Designing a nanobody against ribosomal protein uL29

The target is large ribosomal subunit protein uL29 from the Parcubacteria group: MKNKELKVKTDQELELSLKEFREKLRKLNFDLAEKKLKNVGEISESRKTIARILTLFRQRAKEGQVLLRKNASEGQAILNKQHGKK

The starting nanobody, numbered sequentially along its chain, is: QVQLQESGGGLVQPGGSLRLSCAASGRTISGSRASWFRQAPGKEREFVAVAYSSDSITFYADSVQGRFTVSRDDAKNTVYLQMNSLKPEDTAVYYCAIVEQYSPSSYSVYWGQGTQVTVSS

In silico complex, binder last:
């Protein structure tokens, strides 16, 4: 799954996707061990997707640190803020 | 609206432990990002830890990594910060923050009142 598709997801949706891709990777590794996996590149692509999701969480945490610090200094204003560009 | 109440702060000796609690009311925090920040005298408020909508995805400031553990109990509508191996440098007012996300770009931020942690011999 590409970054464009991941970036439009909420934190909850990303957590669900992470669980799904971890389960997919587990099944792919099982199929590989049983010599039933035709396209071993699916393992690599699933690992890449998992890594992209975890990187996005770290980036959102860093952006959230800046937002929350600014919010604290500006009092109790509720802010609408986009997580990254579109 | 979410209202947040921190507790569990106090005076502790270096090497000691404390567990902070942040009780939320008004709405469930399930699905929300929960963070801890702290502010020492004369310093800006700094990030300590974050738990995403579950505590399976967590991040920590480098200064507390390995010593602090953030967790949450959504059934009790509460966020925790377990602080071990405390140092004088950890002395600060600790604040809980909840980010309620409606879409990738739309959210509300709620802060607690803070609880004082003092690490001194």
């Amino acid at each position: 799954m590409k970054n464009k598709e991941l970036k439009v997801k909420t934190d909850q949706e990303l957590e669900l996707s992470l669980k799904e891709f971890r389960e997919k990777l587990r099944k792919l590794n099982f199929d590989l061990a049983e010599k039933k996996l035709k396209n071993v590149g699916e393992i690599s692509e699933s690992r890449k997707t998992i890594a992209r999701i975890l990187t996005l969480f770290r980036q959102r945490a860093k952006e959230g640190q800046v937002l929350l610090r600014k919010n604290a200094s500006e009092g109790q204003a509720i802010l609408n803020k986009q997580h990254g560009k579109k | 609206q979410v209202q947040l109440q921190e507790s569990g702060g106090g005076l502790v000796q270096p090497g000691g432990s404390l567990r902070l609690s942040c009780a939320a009311s008004g709405r469930t925090i399930s699905g929300s990002r929960a963070s801890w920040f702290r502010q020492a005298p004369g310093k800006e408020r700094e990030f300590v830890a974050v738990a995403y909508s579950s505590d399976s995805i967590t991040f920590y400031a480098d200064s507390v990594q390995g010593r602090f553990t953030v967790s949450r109990d959504d059934a009790k509508n509460t966020v925790y910060l377990q602080m071990n191996s405390l140092k004088p440098e950890d002395t600060a007012v600790y604040y809980c923050a909840i980010v309620e996300q409606y879409s990738p770009s739309s959210y509300s931020v709620y802060w607690g009142q803070g609880t004082q942690v003092t690490v001194s011999s």

All structures here are predicted, and every outcome is computed from their interfaces rather than measured.

1. The first mutant carries F59S, in CDR2 of the binder. In the starting design, which serves as the current lead, F59 lies against target F57, R58 and A61. The mutant comes out behind in the prediction and is set aside. It cannot be placed reliably on the target, so its contacts are unknown, but serine is probably too small and polar to cover the surface that the ring covers.

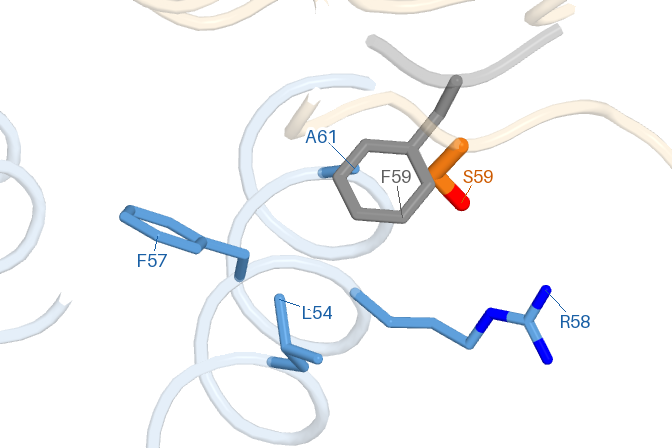
The F59S swap beside target L54, F57, R58 and A61, with the old side chain in gray, the new one in orange and target residues in blue. Each close-up shows one of several predicted models, with close polar atoms joined by dashes; some don't hold up in repeat predictions, and the text doesn't count them.

2. Three CDR2 swaps come together: S54N, I57W and F59S. Binder S54 hydrogen-bonds to target E15 through both backbone and side chain, binder I57 rests on target L18 and F57, and F59 sits as before. The combination is predicted to impair binding, and it yields no dependable placement. Since F59S is unfavorable alone, we learn little about the other two swaps.

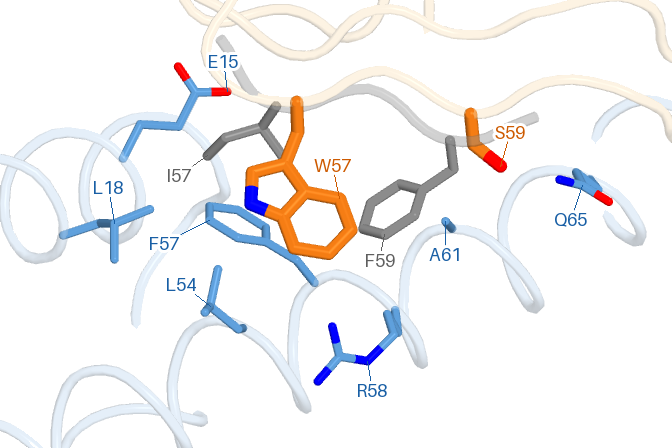
I57W and F59S with target E15, L18, L54, F57, R58, A61 and Q65.

3. Next is S35D in CDR1, where the serine only grazes target L68. This mutant comes out far ahead in the prediction and becomes the current lead. D35 makes fuller contact with L68, while binder R33 gives up a salt bridge to target D11 and gains a hydrogen bond to the backbone of target R60. Aspartate is an odd partner for leucine, so the benefit may be partly indirect: its negative charge could steer the nearby R33 into a more useful position.

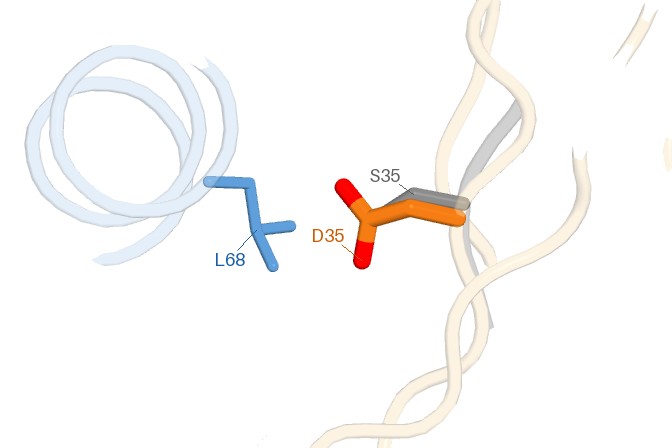
S35D beside target L68.

4. This mutant combines F59R with two CDR3 swaps, Y107W and V109S. In the current lead, F59 covers target F57, R58 and A61, Y107 meets target L67, and V109 meets target L68 and N71. The prediction puts the mutant far behind. No trustworthy complex emerges, and the blame cannot be divided. Plausibly, making two nonpolar contact residues polar is costly, especially when one brings a positive charge near target R58.

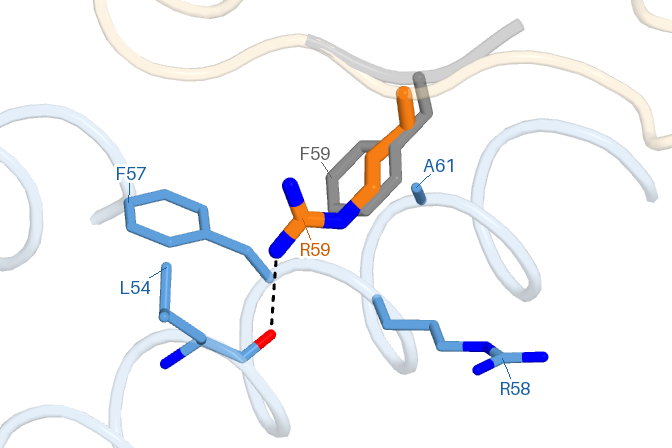
F59R with target L54, F57, R58 and A61.

5. R33Q replaces the CDR1 arginine that hydrogen-bonds to the backbone of target R60. The swap is predicted to impair binding severely, and the mutant's position on the target is uncertain. Glutamine can also donate hydrogen bonds, but it is shorter and uncharged. Arginine's reach, or a possible pairing with binder D35, may be what matters.

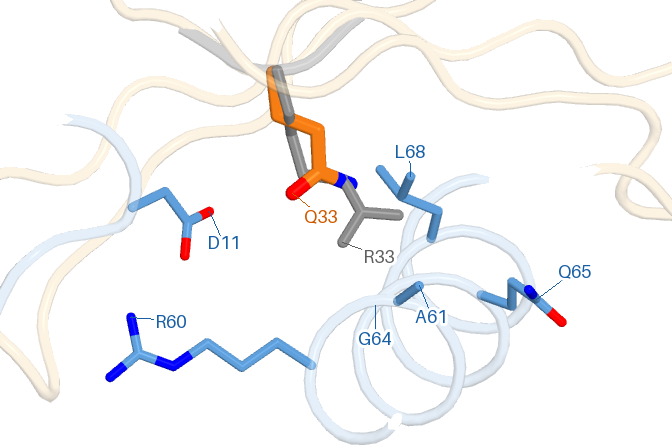
R33Q, laid onto the earlier design's pose, with target D11, R60, A61, G64, Q65 and L68.

6. R33Q now appears with V99L and S103G in CDR3. Before the swaps, R33 bonds to the target R60 backbone, V99 touches target L68, and S103 brushes target T10. The mutant comes out behind the current lead in the prediction. Q33 only skims target D11, R60, A61 and G64, and G103 has no consistent contact. L99 reaches target G64 as well as L68, and binder V109 picks up target L67. The setback is smaller than with R33Q alone, so the added nonpolar contact may compensate in part, although neither CDR3 swap is tested separately.

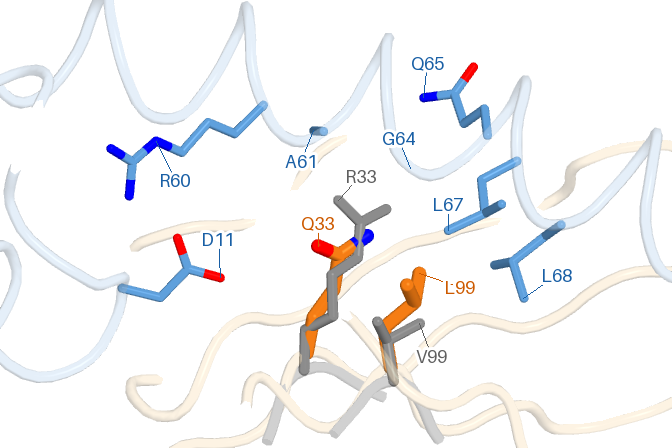
R33Q and V99L with target D11, R60, A61, G64, Q65, L67 and L68.

7. F59G removes the side chain that lies across target F57, R58 and A61. Predicted binding is impaired, so the current lead stays. G59 keeps no lasting hold on the target, and a new contact between binder R33 and target G64 does not make up the difference. As with serine, the likely cost is the loss of a broad nonpolar surface.

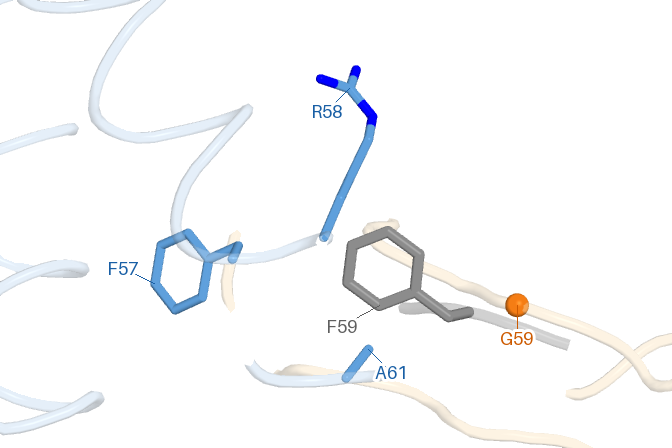
F59G with target F57, R58 and A61.

8. Here the swaps are S54I, F59V and Y102R. Binder S54 supplies hydrogen bonds to target E15, F59 covers its usual patch, and Y102 in CDR3 lies at the fringe of target T10. In the prediction this mutant falls far behind, with no reliable binding arrangement. Isoleucine lacks serine's hydroxyl and valine is much smaller than phenylalanine. Either could matter, as could the new charge at 102.

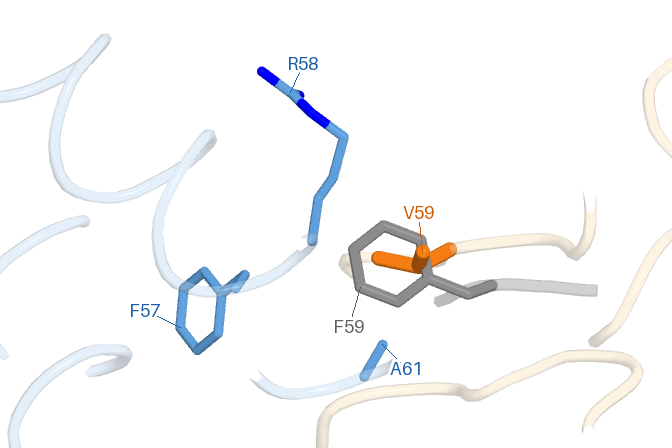
F59V with target F57, R58 and A61.

9. Q101R alters a CDR3 glutamine that touches target T10 and D11 and hydrogen-bonds to the D11 backbone. Predicted binding is about unchanged, and the swap is not carried forward. R101 makes no persistent contact, even with an acidic target residue nearby. The glutamine's contacts therefore seem dispensable, a reminder that a visible hydrogen bond need not contribute much.

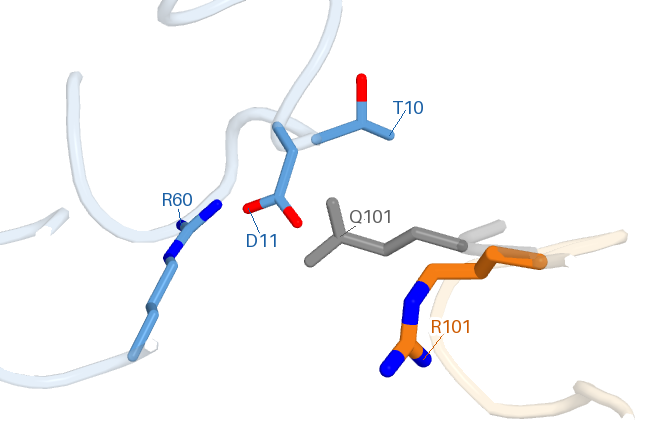
Q101R with target T10, D11 and R60.

10. D35G strips the side chain from the binder aspartate that contacts target L68. The mutant comes out far behind in the prediction. G35 loses that contact and the nanobody shifts on the target. Three more binder–target interactions go: R45 with A72, V99 with L68, and the hydrogen bond from Y52 to the A61 backbone. Binder F47 gains target A61, binder P104 gains target T10, and R33 returns to its salt bridge with target D11. That bridge thus appears with serine or glycine at 35, both less favored than aspartate, which supports the idea that D35 organizes its neighbors.

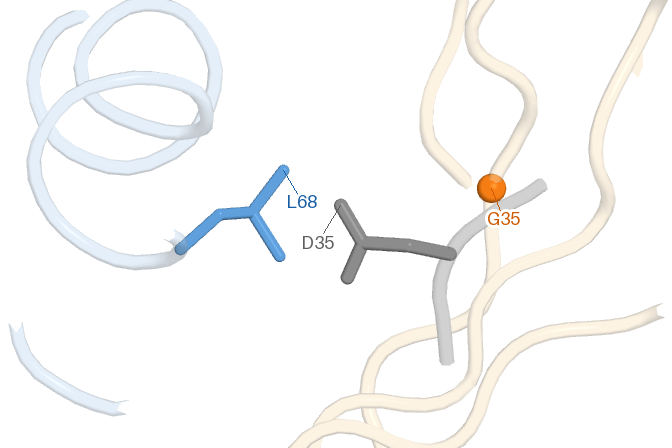
D35G beside target L68.

11. R33L puts a nonpolar side chain in place of the arginine bonded to the target R60 backbone. A large loss of binding is predicted, and the complex cannot be modelled with confidence. Leucine's side chain cannot hydrogen-bond at all. Taken with glutamine, the result suggests that neither a greasy nor a neutral polar residue replaces this long, charged donor.

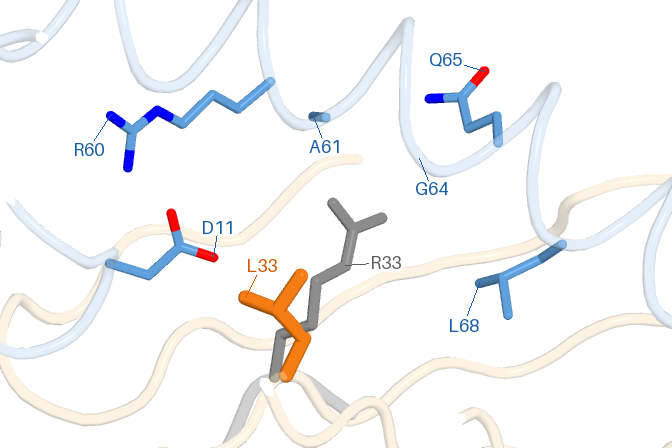
R33L, laid onto the earlier design's pose, with target D11, R60, A61, G64, Q65 and L68.

12. F59E introduces an acid where the ring meets target F57, R58 and A61. It is predicted to impair binding greatly. E59 forms a salt bridge with R58 and still touches A61, but the contact with target F57 disappears and the binder changes position. Matching a nearby charge seems a poor exchange for aromatic packing, consistent with the other replacements at 59.

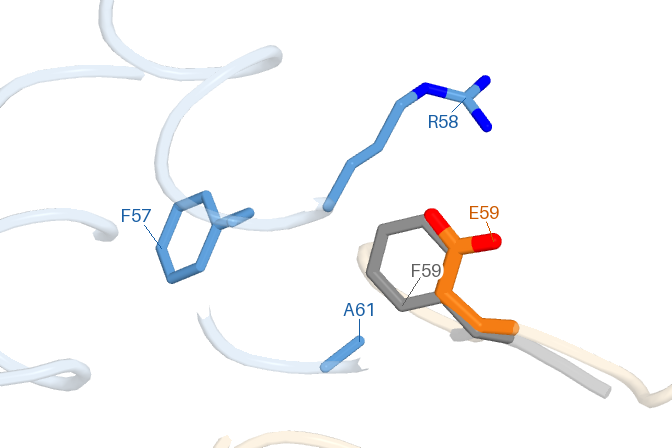
F59E with target F57, R58 and A61.

13. S56F enlarges a CDR2 serine that has only a glancing contact with target R22. The mutant comes out about level in the prediction, and serine is retained. F56 finds no stable partner on the target. This position probably lies at the rim of the interface, where a larger side chain has little to bury itself against.

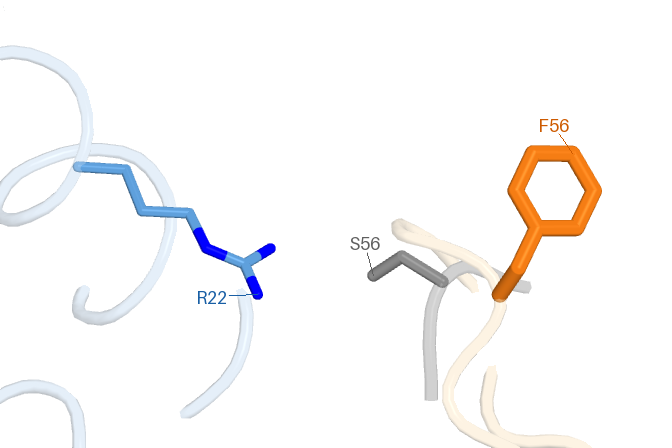
S56F near target R22.

14. Y52F removes the hydroxyl from a CDR2 tyrosine that rests on target D11 and F57 and hydrogen-bonds to the backbone of target A61. The swap is predicted to improve binding, and this mutant takes over as the current lead. F52 loses the hydrogen bond but keeps D11 and F57, and now fits against target R60 and A61 too. The ring may settle more snugly without a hydroxyl, which has to shed water to enter an interface.

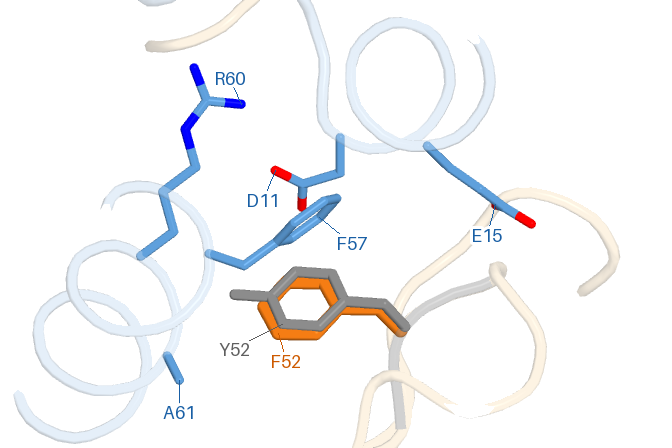
Y52F with target D11, E15, F57, R60 and A61.

15. This mutant joins S53G in CDR2 with S105N and V109I in CDR3. Binder S53 lightly touches target E15, S105 has no regular target partner, and V109 contacts target L68 and N71. The mutant comes out ahead in the prediction, and all three swaps pass into the current lead. G53 and N105 remain as peripheral as the serines were, whereas I109 adds target L67. Binder R33 also gains a hydrogen bond to the target A61 backbone and contacts with A61 and G64. Isoleucine's extra carbon among leucines is an appealing explanation, but no single swap can be credited.

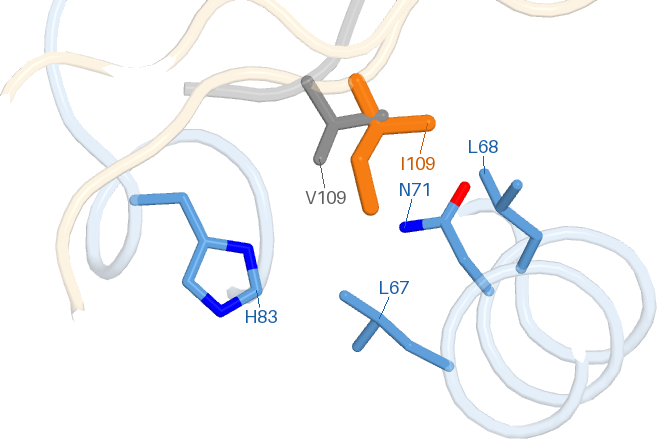
V109I with target L67, L68, N71 and H83.

16. P104N replaces a CDR3 proline that leans on target V8 and T10. The prediction shows essentially no change, so the current lead stands. N104 keeps the V8 contact and loses T10. Neither that contact nor proline's rigidity appears essential here.

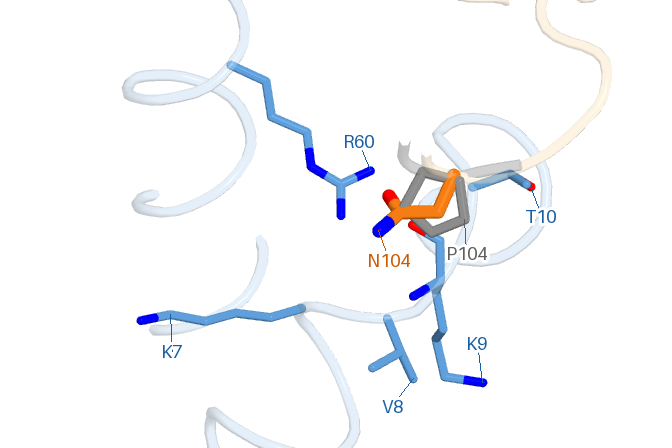
P104N with target K7, V8, K9, T10 and R60.

The best design overall is mutant 15, which carries S35D, Y52F, S53G, S105N and V109I. Its interface is confidently modelled, and it comes out far ahead of the starting nanobody in the prediction.

Its sequence is: QVQLQESGGGLVQPGGSLRLSCAASGRTISGSRADWFRQAPGKEREFVAVAFGSDSITFYADSVQGRFTVSRDDAKNTVYLQMNSLKPEDTAVYYCAIVEQYSPNSYSIYWGQGTQVTVSS

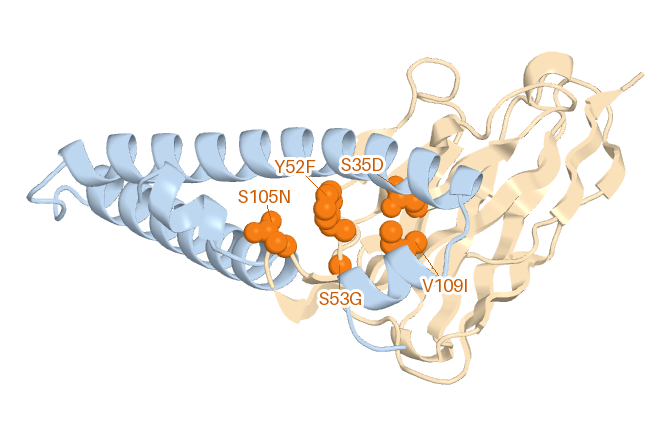
The whole final complex, with the target in pale blue, the binder in pale orange and the side chains that differ from the start as orange spheres.

What does this target want from a binder? The predictions favor nonpolar cover for two helical patches. Around target F57 and A61, they favor phenylalanine at binder positions 52 and 59, with I57 alongside. Around target L67 and L68, the favored design places V99, Y107 and I109, supported by framework F37 and W111, although those two are never varied.

Between the patches, the predictions favor arginine at binder 33, donating hydrogen bonds to the target backbone at R60 and A61, together with aspartate at binder 35. Binder S54 keeps its hydrogen bonds to target E15, but its own contribution is not isolated. Binder positions 56, 101 and 104 each tolerate the one swap tried, without predicted gain.

The predictions argue against small or charged residues at binder 59, glutamine or leucine at 33, and glycine at 35. They also caution against chasing polar bonds for their own sake: here, designs that give up a salt bridge or a hydrogen bond can come out ahead, while one that trades an aromatic ring for a salt bridge falls far behind.